# Nanobody design against a cyanobacterial toxin-antitoxin protein

The target was a cytotoxic translational repressor of a toxin-antitoxin stability system from Cyanobacteriota, or possibly one domain of it. The modelled site was a set of largely hydrophobic strands, bordered by more polar helices and loops.

Target sequence: MSENITEEINENIEPPEVKLTTPDSPETSNTPKIETIWLVVAKNRRVNRDWEALIQRNSENTRRCYKDLQTAPITRQPGRVFPLKGKKYRGVWEYEVTGGDRVFYVPDETQLKVVVFYAGKHIQPAPTP

Starting nanobody (VHH, 122 residues): EVQLVESGGGLVQPGGSLTLSCAASGSSISDATMAWYRQAPGKKRELVAGITISGITQYMDSVKGRFTISRDNAKNSVYLQMNSLRAEDTAVYYCAAYGGTDTDSGLPDEYWGQGTLVTVSS

The predicted pose of the binder on its target:
Amino acid sequence: MSENITEEINENIEPPEVKLTTPDSPETSNTPKIETIWLVVAKNRRVNRDWEALIQRNSENTRRCYKDLQTAPITRQPGRVFPLKGKKYRGVWEYEVTGGDRVFYVPDETQLKVVVFYAGKHIQPAPTP
Amino acid sequence: EVQLVESGGGLVQPGGSLTLSCAASGSSISDATMAWYRQAPGKKRELVAGITISGITQYMDSVKGRFTISRDNAKNSVYLQMNSLRAEDTAVYYCAAYGGTDTDSGLPDEYWGQGTLVTVSS
Repeated sequence: MSENITEEINENIEPPEVKLTTPDSPETSNTPKIETIWLVVAKNRRVNRDWEALIQRNSENTRRCYKDLQTAPITRQPGRVFPLKGKKYRGVWEYEVTGGDRVFYVPDETQLKVVVFYAGKHIQPAPTP
Repeated sequence: EVQLVESGGGLVQPGGSLTLSCAASGSSISDATMAWYRQAPGKKRELVAGITISGITQYMDSVKGRFTISRDNAKNSVYLQMNSLRAEDTAVYYCAAYGGTDTDSGLPDEYWGQGTLVTVSS
């Protein structure tokens, strides 16, 4: 049985929603999987340009970032995906693209979207949305 | 402000095809991420497909290979080509736009169309 998660799809219109997906191979099994995806958006044109520059200089890692944001933006991954602490960072998450590059974003579980508001070199203090 | 109007919905048999269109007015969509959502009766709204400013696409798994999102910025429009339609694709389909300004203020503006009904039935 191809186990991963057969979960569904969640909320109503305004704001969010969920619904979905699979095949047949007994080694790994056969129950249809339902996979929630998130829309990844850049906050504005400047952030979109910075995101594209990050793809150009770190294509493989940045594409992995995009995929991870699409599928699991609020699931911690050690060394890669984690929420920031502190009142001014409430709702803010960080993705470590490389040792020197970061993406900061705000997931909206209600609308199933991820708003990327920073992409580029790791800066201190962390940017606010 | 951006106004979005969907069209192209209708009744189609399983295995058939439809093309949905989303015409934008008020402002250019060239600076916006565009998406199609759908909501079936009794179900929550779900993301079907998205296309970024630069043309990178994403799809929910159940429509991959069957649906194609595209944009034509010159016509200020977004499309959803739907092939190999199934009963499960029956829903009201909504066009959404995110962003569309070059500012640093707040989260991106969000705009929705009124929806167009797709019914897949024999």

All structures and all gains or losses in binding were computed predictions, and none was checked by experiment. Numbering is sequential along each chain and follows no antibody scheme. Each candidate was made from and compared with the incumbent, the best design up to that point. Substitutions were always in the nanobody.

1. A35→F in CDR1 and D102→A in CDR3 were made in the starting design, which had no reliable pose from which to read contacts. The candidate ranked about the same, and the start remained the incumbent. Its placement on the target was still uncertain.

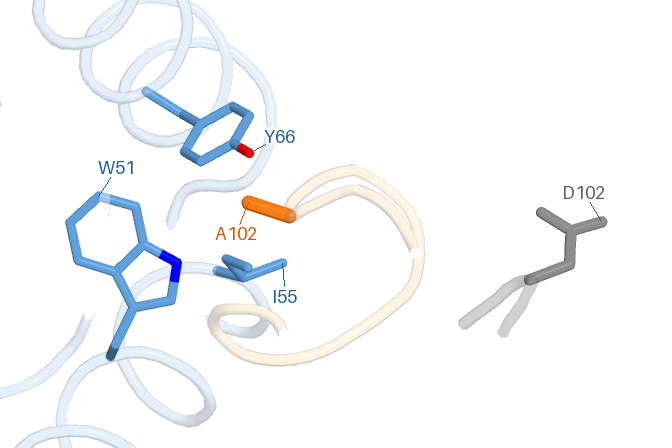
D102→A with target W51, I55 and Y66, the old binder laid onto the new pose (old side chain gray, new one orange, target residues blue). Throughout, dashed lines are the polar contacts of just the one model drawn; only those that persist from model to model count as bonds in the text.

2. D104→Y and E110→Q removed two CDR3 acids, neither with assignable contacts. The ranking was essentially unchanged, and no dependable pose emerged.

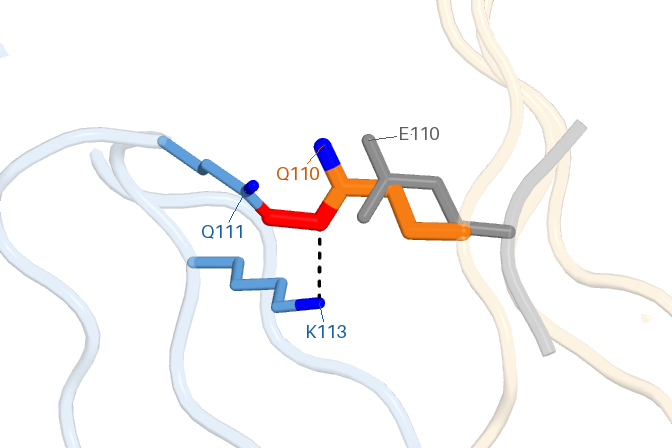
E110→Q with target Q111 and K113.

3. Y59→F took the hydroxyl off a CDR2 tyrosine whose partners were unknown. By the model, the candidate was about as likely to bind as the incumbent. The pose stayed unresolved, and the substitution was dropped.

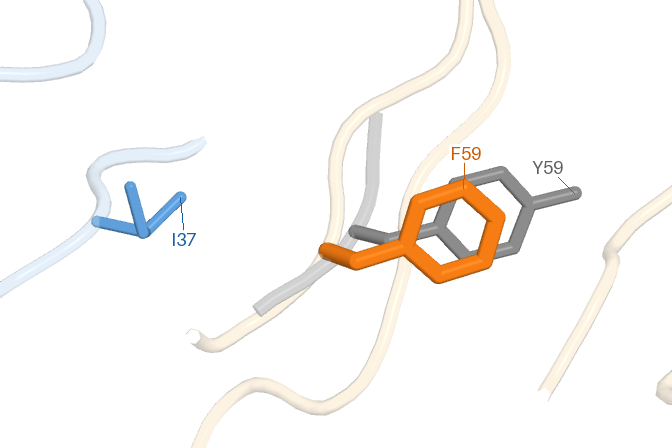
Y59→F with target I37.

4. Y98→R and L107→I changed two CDR3 residues, again without known contacts. This candidate ranked worse. With neither design reliably placed, contacts could not explain why.

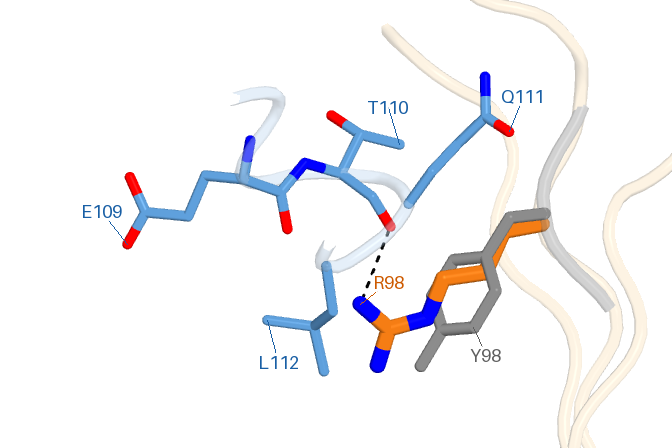
Y98→R with target E109, T110, Q111 and L112, the old binder laid onto the new pose.

5. T52→S removed a methyl group from a CDR2 residue with no established partner. The candidate ranked better and became the incumbent. A pose could now be read, with S52 grazing target Y66. The smaller side chain may have let CDR2 settle against the target, although so faint a contact explained little by itself.

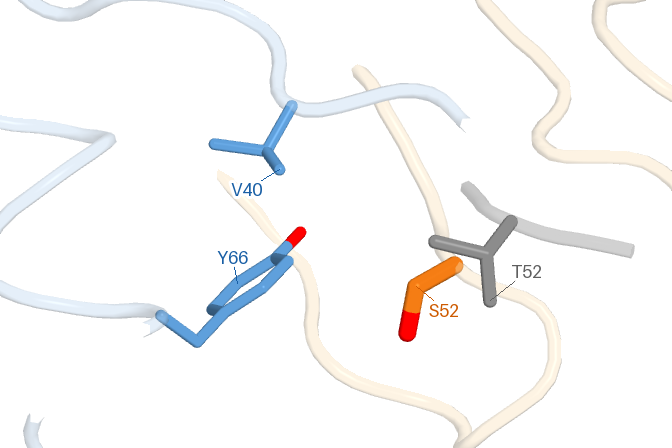
T52→S with target V40 and Y66.

6. S54→G in CDR2 was paired with Y98→F in CDR3. S54 had lightly touched target E52 and I55, while Y98 had rested on target L39, V41 and K113. The pair was predicted to stabilize the complex greatly, and both were carried forward. F98 kept the same partners, and G54 brushed target N48 and E52. In a shifted pose, nanobody L47 met target I37, Q58 hydrogen-bonded to the backbone of target V40, and I53 traded target E52 for N44. Nanobody D31 lost its packing against target R45 and its backbone hydrogen bond to N48. A ring without a hydroxyl plausibly suited the hydrophobic strand better, but this candidate alone could not separate the two substitutions.

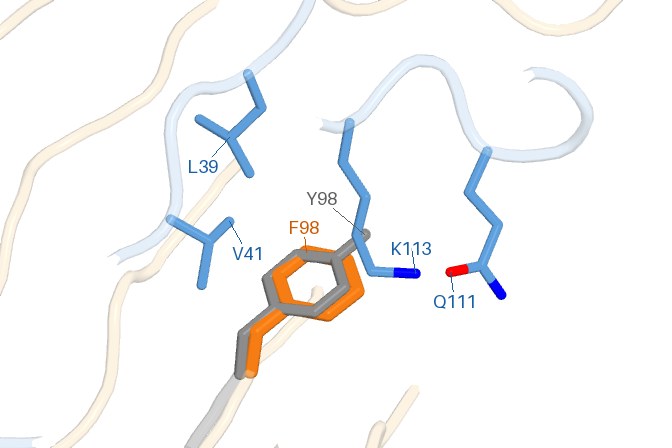
Y98→F with target L39, V41, Q111 and K113, the old binder laid onto the new pose.

7. T33→V in CDR1 came with Q58→N in CDR2. T33 had lain against target L39 and V41; Q58 had touched L39 and hydrogen-bonded to the backbone of target W38 and V40. The candidate ranked far worse. V33 kept its partners, but N58 only skimmed target I37, W38 and Q70, and as the pose moved, nanobody I53 and I56 lost packing. Asparagine, one methylene shorter, probably could not reach the strand backbone, though V33 may have contributed.

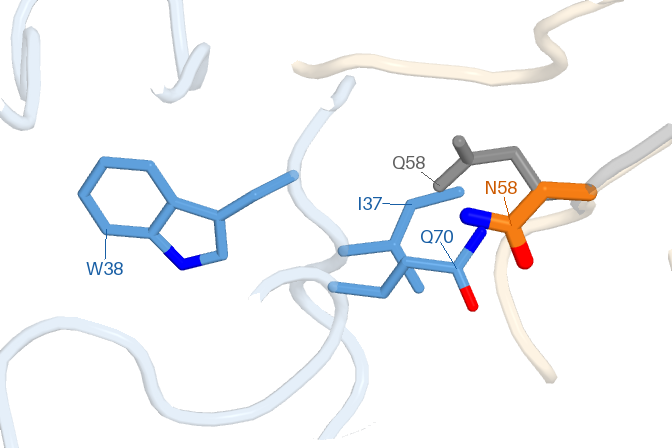
Q58→N with target I37, W38 and Q70, the old binder laid onto the new pose.

8. F98→N and G106→E altered CDR3, where F98 had covered target L39, V41 and K113 and G106 had grazed target K43 and P129. By the model, the result was far less likely to bind. N98 retained V41 and hydrogen-bonded to K113 but lost L39, while E106 made only slight contact with K43. The pose shifted, and nanobody L107 left target V106. A small amide seemed a poor cover for the hydrophobic patch, although its effect was not isolated.

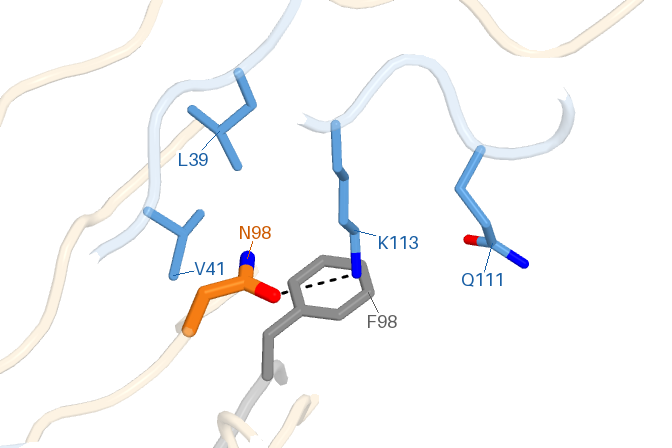
F98→N with target L39, V41, Q111 and K113.

9. I56→N and Q58→G replaced the CDR2 residues that had leaned on target Y66 and bonded to the target W38 and V40 backbone, respectively. They were predicted to destabilize the complex. N56 scarcely reached Y66, and G58 only brushed target Q70. The shifted pose added contacts with target R45 and Q111, which apparently did not make up for the lost packing and hydrogen bonds.

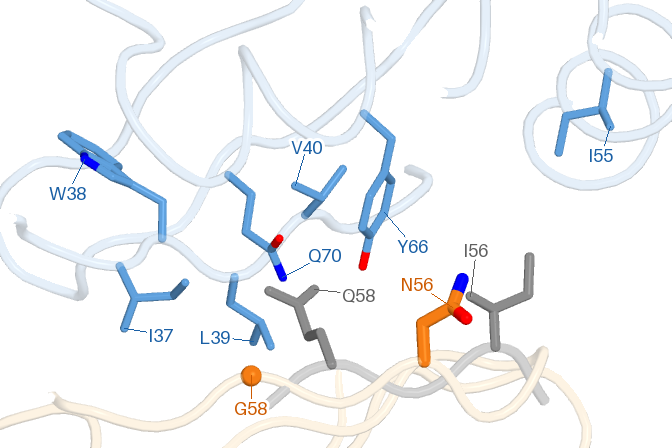
Q58→G and I56→N with target I37, W38, L39, V40, I55, Y66 and Q70.

10. G106→A added a methyl group where CDR3 had lightly touched target K43 and P129. The candidate ranked worse. A106 packed against P129, but the pose moved. Despite some new contacts, nanobody Q58 lost its bond to target V40, I53 left target N44, and M60 left target I37. Glycine may have allowed a loop shape that kept the rest of the interface aligned.

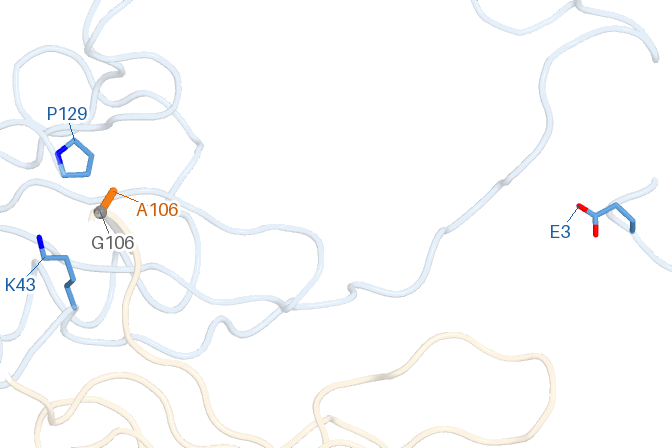
G106→A with target E3, K43 and P129.

11. F98→L was combined with D104→R. The ring had sat on target L39, V41 and K113, whereas D104 had no persistent partner. A large destabilization of the complex was predicted. L98 kept only L39, R104 found no lasting contact, and nanobody I53, L107 and P108 each lost some packing. The contacts pointed to the missing ring, without excluding an effect of the charge reversal.

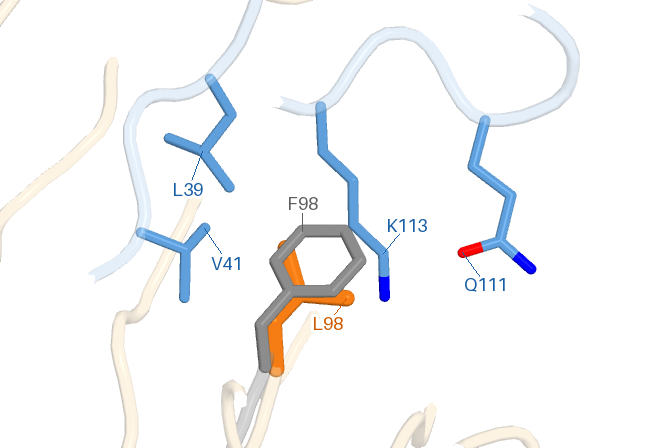
F98→L with target L39, V41, Q111 and K113.

12. F98→L was made alone, at the position that had spanned target L39, V41 and K113. It ranked far worse. L98 held L39 and V41 but missed K113, and nanobody I53 lost target N44. Hydrophobicity alone therefore seemed insufficient, and the reach and flat face of phenylalanine probably mattered.

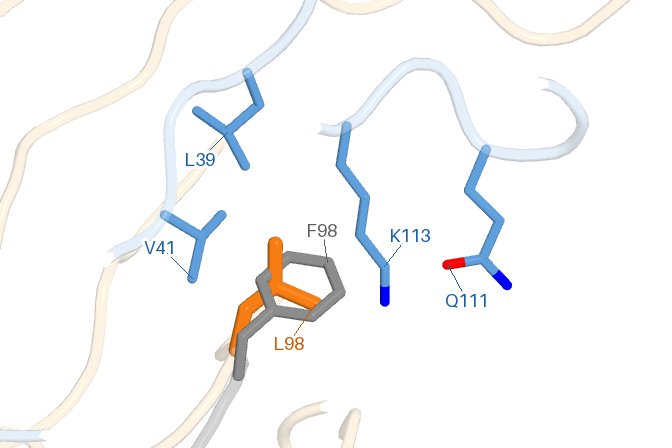
F98→L shown with target L39, V41, Q111 and K113.

13. Q58→Y was paired with E110→S. Q58 had bonded to the target strand backbone; E110 had formed a salt bridge with target K113 and a hydrogen bond with Q111, while lying near the like-charged target D108. The model judged this candidate far less likely to bind. Y58 lay against target I37 and Q70 without the backbone bonds, S110 kept only the Q111 bond, and nanobody I56 lost target Y66. Any relief of charge repulsion was apparently outweighed, though the cost could not be divided between the substitutions.

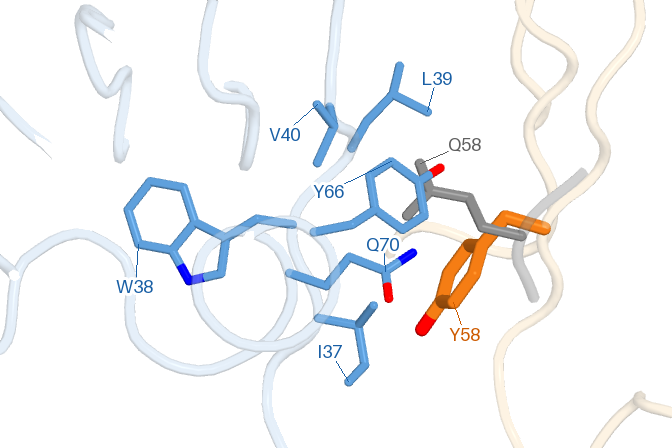
Q58→Y with target I37, W38, L39, V40, Y66 and Q70.

14. S52→E put a longer, charged side chain where the incumbent's serine had just reached target N48. It was predicted to destabilize the complex strongly. The glutamate packed against and hydrogen-bonded to target Y66, and the shifted pose gained contacts elsewhere. However, nanobody A35, L47 and I53 lost target L39, I37 and N44, respectively. Making room for the larger residue probably displaced more useful packing.

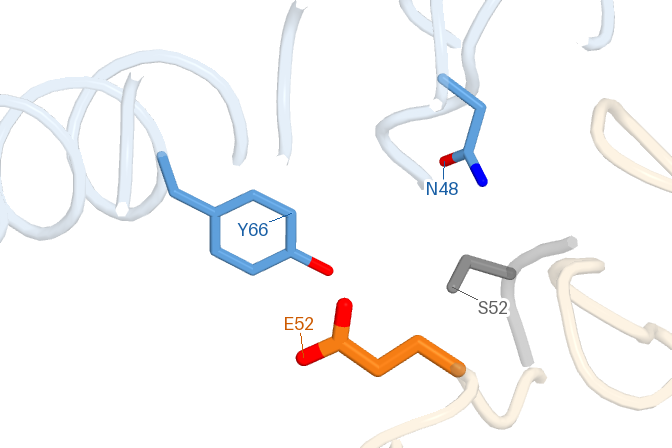
S52→E with target N48 and Y66.

15. G54→S restored the original serine where glycine had brushed target N48 and E52. The candidate ranked about level with the incumbent, which was retained. S54 hydrogen-bonded to both residues, perhaps merely replacing bonds to water. This indifference suggested that Y98→F had supplied most of the gain in candidate 6.

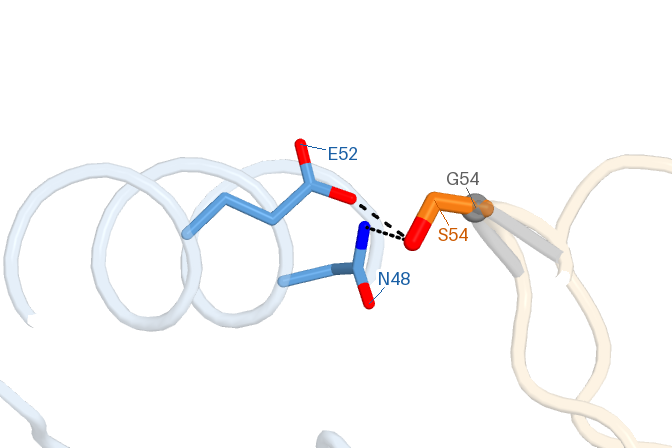
G54→S with target N48 and E52.

16. Y59→D accompanied F98→L. Y59 had made slight contact with target I37, and F98 had covered target L39, V41 and K113. The pair ranked far worse. D59 still grazed I37, L98 lost K113, and the shifted pose broke contacts that included the bond from nanobody Q58 to target V40. Because F98→L alone had caused a large drop, the effect of D59 remained unknown.

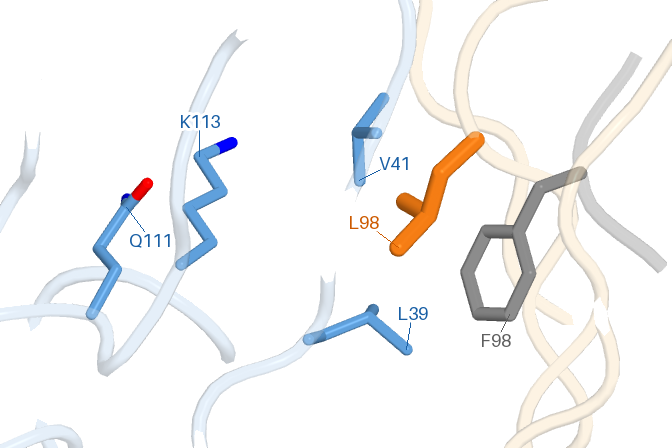
F98→L alongside target L39, V41, Q111 and K113.

The best design overall was candidate 6, carrying T52→S, S54→G and Y98→F. It ranked far better than the start and had a confidently predicted interface.

Final sequence: EVQLVESGGGLVQPGGSLTLSCAASGSSISDATMAWYRQAPGKKRELVAGISIGGITQYMDSVKGRFTISRDNAKNSVYLQMNSLRAEDTAVYYCAAFGGTDTDSGLPDEYWGQGTLVTVSS

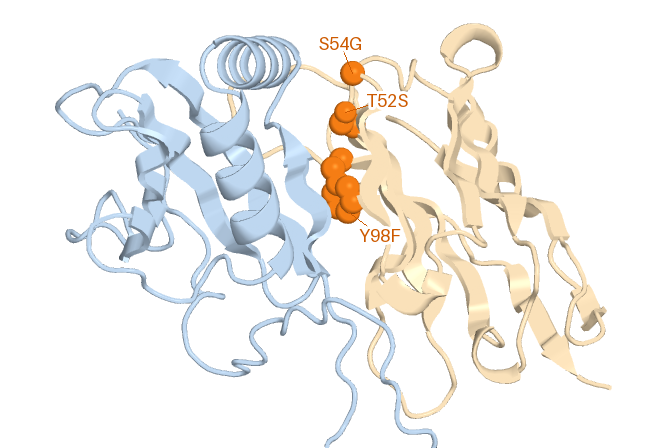
The final complex, with the target pale blue, the nanobody pale orange and the side chains that differ from the start as orange spheres.

Against this target, the predictions favored hydrophobic cover over the exposed strands. Nanobody F98, supported by T33, A35, L47 and M60, covered target I37, L39 and V41, while nanobody L107 and P108 covered target V106 and V115. Phenylalanine was the preferred residue at 98: leucine was much poorer, tyrosine appeared poorer, and candidates containing asparagine or arginine ranked worse.

Around that core, the predictions favored a glutamine at 58, long enough to hydrogen-bond to the target W38 and V40 backbone, although it was only ever replaced alongside another substitution. The modelled rim included nanobody I53 and I56 against the helical side, and salt bridges from nanobody D31 and E110 to target R45 and K113. Small residues were preferred at 52 (serine) and 106 (glycine), while 54 accepted glycine or serine. The changes to avoid were those that gained a local contact at the expense of the strand packing or the backbone hydrogen bonds.